The target is the cystatin domain-containing protein of Vitis vinifera.

Target sequence: MAHTQAIRWTKVQDVEEKHIQELGEYAVEEQNKKENWNLEFEKVSMGWFQHLAGNIYKLHIKADLAGTSGDYEAIVWKKHNQCNELMSFQEL

Starting nanobody, numbered sequentially along the chain: QVQLVESGGGLVQAGGSLRLSCAASERTDDSYIYGWFRQAPGKEREFVAAIMDINGTKDYADSVKGRFTISRDNNKNTISLQMNSLKPEDTAVYYCAALGIIPTQGGGVISIHWGQGTQVTVSS

This is the structural model for those sequences.
């Protein structure tokens, strides 16, 4: 029968890892392209992931807009083929 | 809530083809990853293929790459899985799934909605 299941996030233990920071950079770059924003990526400050259809990441990102640092949340799908897709991006 | 109904399963000889369909209804949000998973007797449910709703980008498990094709018909809200060059190892119950993000105060929660499943049996 059809049913819904909530999936728990697993916290990223070392957000300073290159691949995590690269996901954050991708998210900011993609958001800028998509919405004509001019954010300047600073860092990923926290992250979570889950394994289901590849990996899905929830990232808390610090980025600068016109000299003012802000906090953002991005949801990124890292597919089995290693290509990324931005699912959502919002200001915190 | 999204409702998922699979169809198209059946018995087929090795080397044959089947096309599975999943009727999806979405009433609560705009972004889903739709997918197919399968479960053989005595095994855990495994990923087969996925398609992102908004832009149609696709992903496949290595075991089906080149043989299976996922597609979406936006006019009918139907997710299809074309399965070619079927092998006995593809025998399983196939489930349609929808993965969504549910907003919460602590950030989004990933949810998964499962269909009831359709049996695919591949004989040698």
């Amino acid at each position: 029968m059809a049913h819904t299941q909530a999936i728990r996030w697993t916290k990223v233990q070392d957000v300073e890892e290159k691949h995590i920071q690269e996901l954050g950079e991708y998210a900011v770059e993609e958001q800028n392209k998509k919405e004509n924003w001019n954010l300047e990526f600073e860092k990923v400050s926290m992250g979570w992931f889950q394994h289901l259809a590849g990996n899905i990441y929830k990232l808390h990102i610090k980025a600068d807009l016109a000299g003012t640092s802000g906090d953002y949340e991005a949801i990124v799908w890292k597919k089995h083929n290693q290509c990324n897709e931005l699912m959502s991006f919002q200001e915190l | 809530q999204v409702q998922l109904v699979e169809s198209g399963g059946g018995l087929v000889q090795a080397g044959g083809s089947l096309r599975l369909s999943c009727a999806a209804s979405e009433r609560t949000d705009d972004s889903y990853i739709y997918g197919w998973f399968r479960q053989a007797p005595g095994k855990e449910r495994e990923f087969v293929a996925a398609i992102m709703d908004i832009n149609g980008t696709k992903d496949y498990a290595d075991s089906v790459k080149g043989r299976f094709t996922i597609s979406r018909d936006n006019n009918k809200n139907t997710i299809s899985l074309q399965m070619n060059s079927l092998k006995p190892e593809d025998t399983a119950v196939y489930y349609c799934a929808a993965l969504g993000i549910i907003p919460t105060q602590g950030g989004g929660v990933i949810s998964i909605h499962w269909g009831q499943g359709t049996q695919v049996t591949v004989s040698s």

All structures and effects described here are computed predictions, and none has been checked by experiment.

## Candidate 1: positions 59 and 110

Together, Asp59→Asn and Ile110→Tyr are predicted to weaken binding greatly. In the starting binder, Asp59 in CDR2 lies against the target's Trp77, Lys79 and His80, and hydrogen-bonds to the His80 side chain and the backbone of His80 and Asn81. Ile110 in CDR3 pairs its backbone with target Ile7 and touches Ile7, Trp9 and Gln50. The variant cannot be placed reliably on the target, and either the lost charge or the bulky ring could be responsible. The starting design remains the running best.

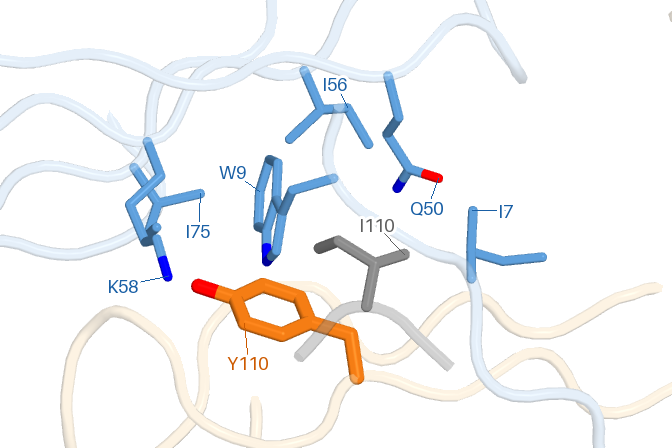
Ile110→Tyr, overlaid on the earlier pose near target Ile7, Trp9 and Gln50, with the old side chain gray, the new one orange and target residues blue. The close-ups each come from a single predicted structure, whose polar contacts are dashed; only those that persist from model to model count as bonds in the text.

## Candidate 2: position 55

With Asn55→Asp alone, predicted affinity is lower. Asn55 in CDR2 hydrogen-bonds to target Glu85. Aspartate has nearly the same shape but carries a negative charge and cannot donate that bond. Repulsion from Glu85 is a reasonable inference, although there is no dependable model of this complex.

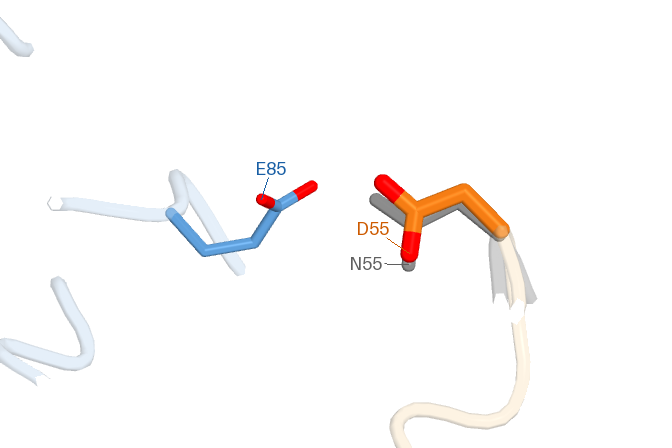
Asn55→Asp beside target Glu85.

## Candidate 3: positions 59 and 110

Predicted binding is sharply reduced by Asp59→Gln with Ile110→Thr. Glutamine puts a longer, neutral side chain where aspartate bonds to the target's His80 and Asn81, while threonine offers less nonpolar surface to target Ile7 and Trp9. No clear binding geometry emerges, and this pair alone cannot separate the two effects.

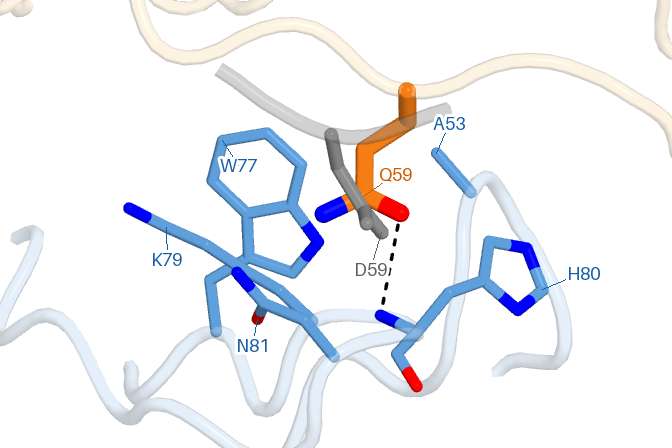
Asp59→Gln near target Trp77, Lys79, His80 and Asn81.

## Candidate 4: positions 59, 101 and 108

The combination of Asp59→Glu, Ile101→Asp and Gly108→Asp lowers predicted affinity. In the running best, Ile101 in CDR3 rests on target Ile75 and Met87, and the Gly108 backbone bonds to target Lys58. The new contacts are uncertain. Glutamate keeps the charge at 59 but may reach too far, and a carboxylate at 101 would probably be costly to bury against nonpolar neighbours.

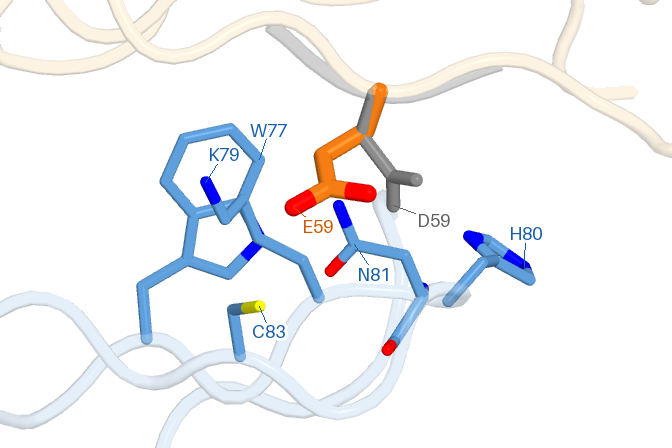
Asp59→Glu, overlaid on the earlier pose beside target Lys79, His80 and Asn81.

## Candidate 5: positions 57 and 110

Thr57→Ser with Ile110→Thr leaves predicted binding essentially unchanged. In CDR2, Ser57 keeps the hydrogen bonds to target Lys79 and Glu85, though it no longer packs against Glu85. Thr110 retains the backbone pairing and its contact with target Gln50, trading packing against Ile7 and Trp9 for a hydrogen bond to that glutamine. This tolerance points to Asp59→Gln as the likelier problem in candidate 3. Neither substitution is kept.

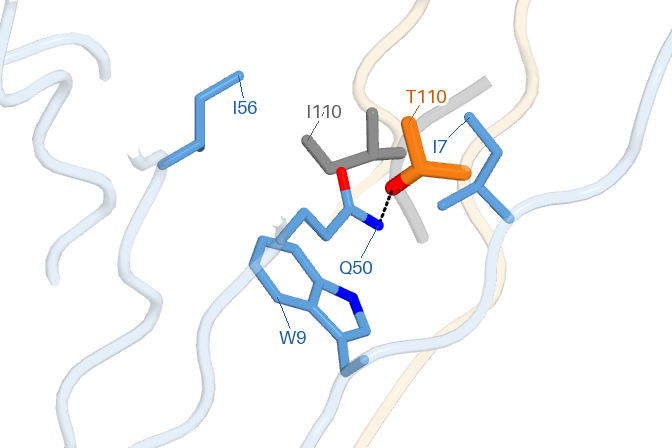
Ile110→Thr among target Ile7, Trp9, Gln50 and Ile56.

## Candidate 6: positions 59 and 113

Pairing Asp59→Gln with His113→Leu makes predicted affinity far lower. His113 in CDR3 touches and hydrogen-bonds to target Thr4, a bond that a leucine side chain cannot make. The variant has no trustworthy placement, so its contacts cannot assign the loss, but the repeated decline on replacing Asp59 suggests that this residue matters.

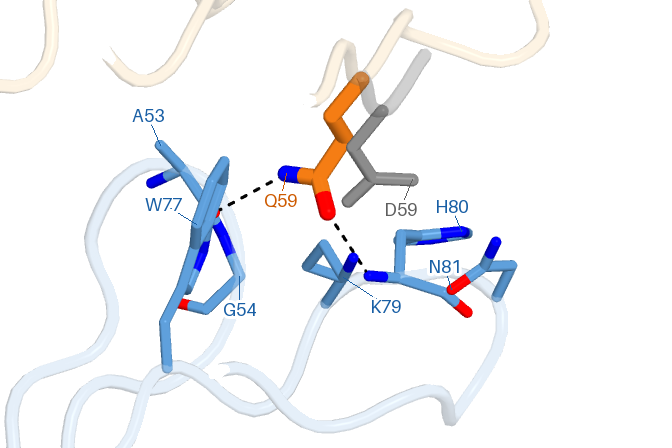
Asp59→Gln with target Ala53, Trp77, Lys79, His80 and Asn81.

## Candidate 7: position 52

Met52→Ser is predicted to strengthen binding. The CDR2 methionine lies across target Trp77, Glu85 and Met87, whereas serine hydrogen-bonds to Glu85. Nearby, binder Ile54 gains contact with Met87, and binder Thr57 stops packing against Glu85. A small hydroxyl probably suits the neighbourhood of this carboxylate better than a long nonpolar chain, and it may let the loop settle closer. This design becomes the running best.

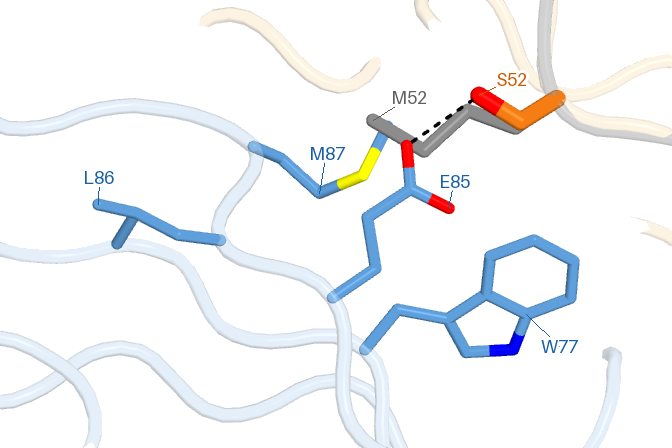
Met52→Ser beside target Trp77, Glu85 and Met87.

## Candidate 8: positions 33, 52 and 59

With Ile33→Met, Ser52→Leu and Asp59→Val, predicted binding is greatly reduced. Ile33 in CDR1 normally sits against target Trp77 and Met87. Leucine removes the hydroxyl that bonds to target Glu85, and valine cannot reproduce the aspartate's bonds to His80 and Asn81. Losing both polar attachments is a plausible cause, though the complex is too uncertain to confirm it.

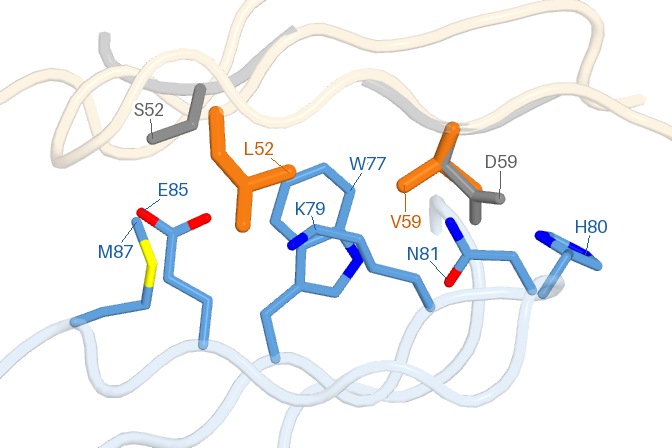
Asp59→Val and Ser52→Leu, overlaid on the earlier pose near target Trp77, His80 and Glu85.

## Candidate 9: positions 33, 54 and 101

Ile33→Val, Ile54→Ser and Ile101→Leu are jointly predicted to weaken binding. All three isoleucines touch target Met87, and none of their replacements does. Val33 keeps only target Trp77, Ser54 bonds to Glu85 instead, and Leu101 makes no persistent contact. Binder Tyr32 now reaches Met87, but this apparently does not make up for the lost nonpolar cover. Candidate 7 remains the running best.

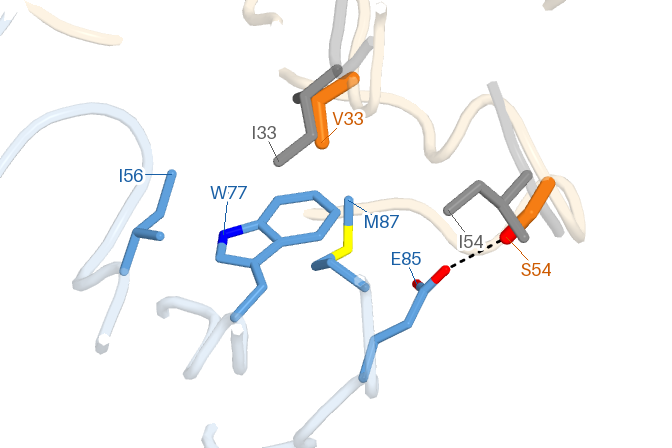
Ile33→Val and Ile54→Ser near target Trp77, Glu85 and Met87.

## Candidate 10: positions 108 and 112

Predicted affinity is higher with Gly108→Ser and Ile112→Val, both in CDR3. In the running best, Gly108 only grazes target Trp9 and Lys58. Serine bonds to target Glu73 through both backbone and side chain, and touches Ile75. Val112 keeps contact with target Ile7 and Leu52 but loses the packing and backbone pairing with Gln5.

Elsewhere, binder Trp114 gains contact with Leu52, and binder Gln1 loses a bond to target Thr4. Either substitution could account for the gain, and both are carried forward.

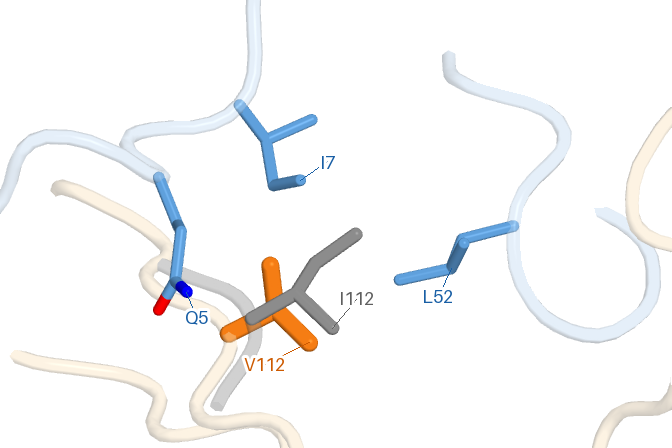
Ile112→Val beside target Gln5, Ile7 and Leu52.

## Candidate 11: position 108

After the reversion Ser108→Gly, predicted affinity is about the same. The contacts with target Glu73 and Ile75 disappear, as does that between binder Trp114 and target Leu52, while the glycine backbone bonds to target Trp9. Serine's extra bonds therefore seem dispensable, and Ile112→Val is the likelier source of the previous gain, for reasons the contacts do not reveal. The running best keeps Ser108.

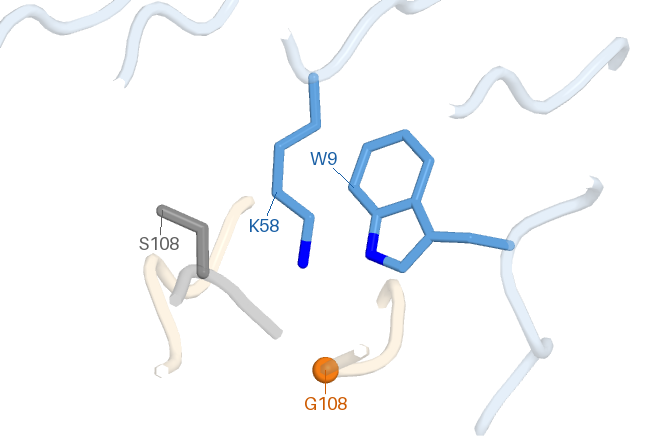
Ser108→Gly near target Trp9 and Lys58, with the old binder overlaid on the new pose.

## Candidate 12: positions 59 and 103

Asp59→Trp with Pro103→Gln is predicted to weaken binding severely. Tryptophan touches target Ala53, Trp77 and Lys79 and bonds to the Ala53 backbone, but the bonds to His80 and Asn81 are gone. Binder Phe47, Ile54 and Asn55 also lose their respective contacts with target His80, Met87 and Glu85. In CDR3, Gln103 bonds to target Gln90, which proline only brushes. The large ring probably displaces CDR2 by more than these new contacts can repay.

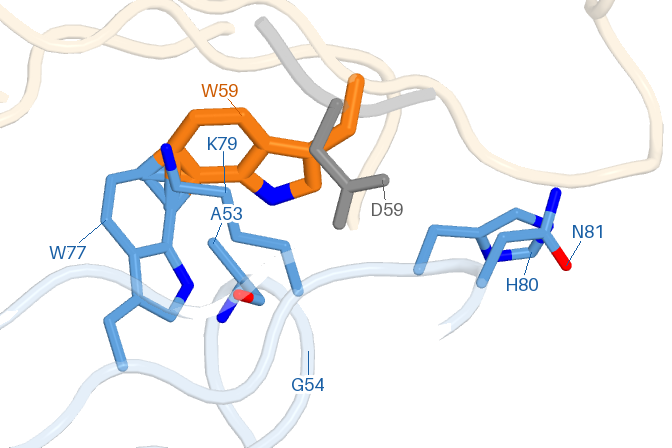
Asp59→Trp among target Ala53, Trp77, Lys79 and His80.

## Candidate 13: position 55

Asn55→Leu makes no appreciable difference to predicted binding. Leucine leans against target Glu85 instead of hydrogen-bonding to it. Binder Ser52 gains contact with target Trp77, while binder Ile54 leaves Met87. The hydrogen bond at 55 thus appears optional, which supports charge repulsion as the explanation for candidate 2. Leucine is not retained.

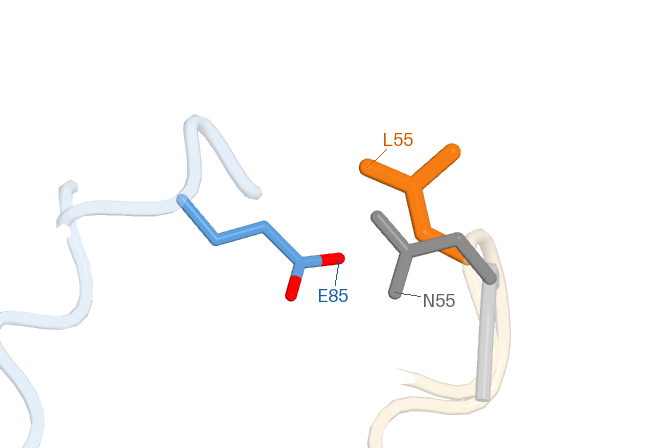
Asn55→Leu beside target Glu85.

## Candidate 14: positions 55 and 99

Predicted binding is improved by Asn55→Ser together with Leu99→Ile. Serine preserves the bond to target Glu85, and Ile99 in CDR3 touches target Leu52 just as leucine does. Binder Trp114 loses its contact with Leu52. These contacts do not explain the gain, which may reflect a subtler fit at either site. Both substitutions enter the running best.

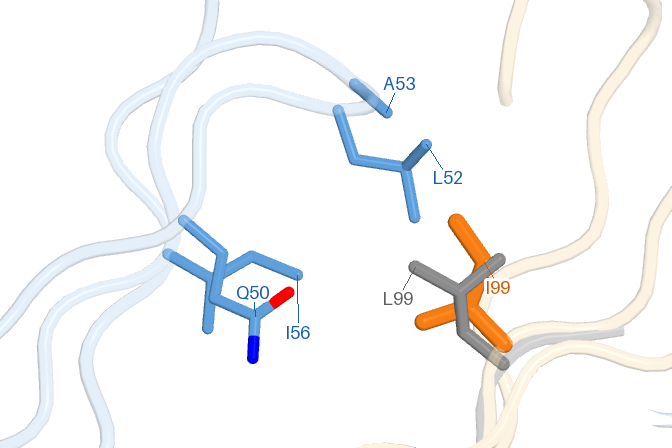
Leu99→Ile near target Gln50, Leu52, Ala53 and Ile56.

## Candidate 15: positions 101, 102 and 105

Ile101→Leu, Ile102→Pro and Gln105→Pro, all in CDR3, give higher predicted affinity. Leu101 keeps target Met87 but loses Ile75, and position 102 has no lasting contact before or after. Pro105 lies against target Glu73, Gln90 and Leu92, whereas glutamine makes no stable contact.

Binder Ile33 and Ile99 now reach target Ile56, and the Gly106 backbone bonds to Glu73, while the Ser108 backbone loses bonds to target Trp9, Lys58 and Glu73. Proline restricts backbone motion and may hold the loop in a favorable shape, but no substitution is isolated here. All three are carried forward.

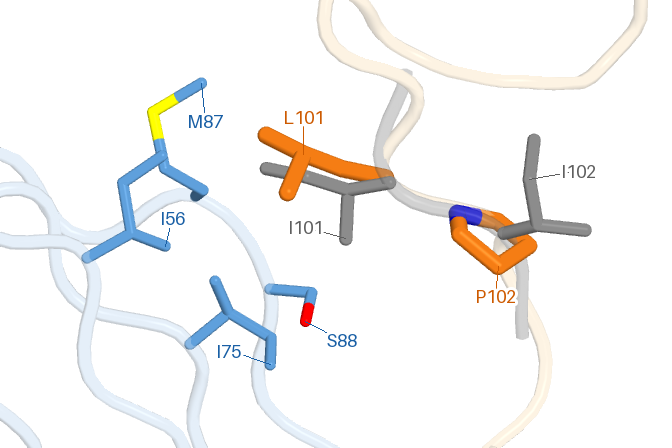
Ile101→Leu and Ile102→Pro near target Ile56, Ile75 and Met87.

## Candidate 16: position 110

Ile110→Ser reduces predicted binding. In the running best, isoleucine nestles among target Ile7, Trp9, Gln50, Leu52 and Ile56. Serine keeps the backbone pairing with Ile7 and bonds to Gln50, but gives up that packing. Binder Ile99, Ser108 and Val109 lose contacts with target Ile56, Trp9 and Ile7 respectively, although Trp114 regains Leu52. Since threonine is tolerated in candidate 5, albeit in another background, too little bulk is a likelier cause than the hydroxyl itself. Ile110 stays.

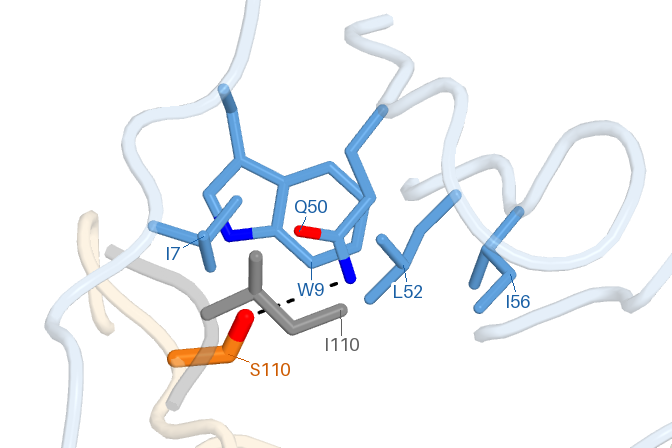
Ile110→Ser among target Ile7, Trp9, Gln50, Leu52 and Ile56.

## What this target wants from a binder

The best design overall is candidate 15, with far higher predicted affinity than the start. It carries Met52→Ser, Asn55→Ser, Leu99→Ile, Ile101→Leu, Ile102→Pro, Gln105→Pro, Gly108→Ser and Ile112→Val.

Final sequence: QVQLVESGGGLVQAGGSLRLSCAASERTDDSYIYGWFRQAPGKEREFVAAISDISGTKDYADSVKGRFTISRDNNKNTISLQMNSLKPEDTAVYYCAAIGLPPTPGGSVISVHWGQGTQVTVSS

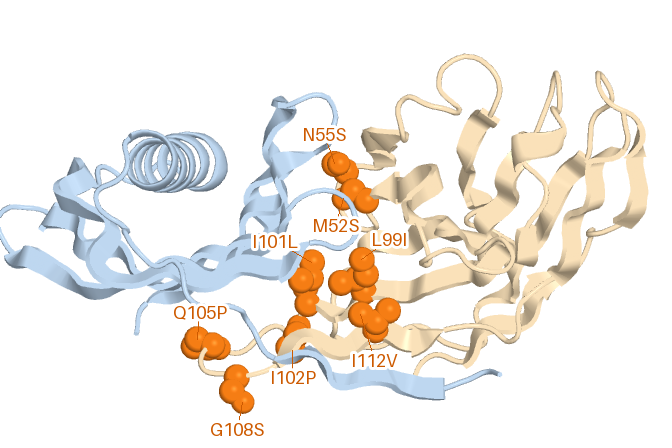
The final complex, with the target pale blue, the binder pale orange and side chains that differ from the start as orange spheres.

In CDR2, the predictions favor aspartate at 59, bonded to the target's His80 and Asn81. Every candidate replacing it fares worse, though each also carries other substitutions. Around target Glu85, they favor small, neutral hydrogen-bond donors: serine at 52 most clearly, serine or threonine at 57, and serine at the more tolerant position 55.

Nonpolar side chains at binder positions 33, 54, 99 and 101 cover the target surface formed by Leu52, Ile56, Trp77 and Met87, with framework Phe37 and Phe47 alongside. Binder residues 108, 110, 112 and 114 pair their backbones with the target's N-terminal segment. Here the predictions favor a branched side chain at 110 and probably valine at 112, while 108 accepts glycine or serine. Prolines at 102 and 105 are favored as a group with Leu101.

The changes to avoid, according to the predictions, are replacing Asp59, placing a negative charge beside target Glu85, stripping nonpolar contacts from target Met87, and shrinking binder position 110 to serine.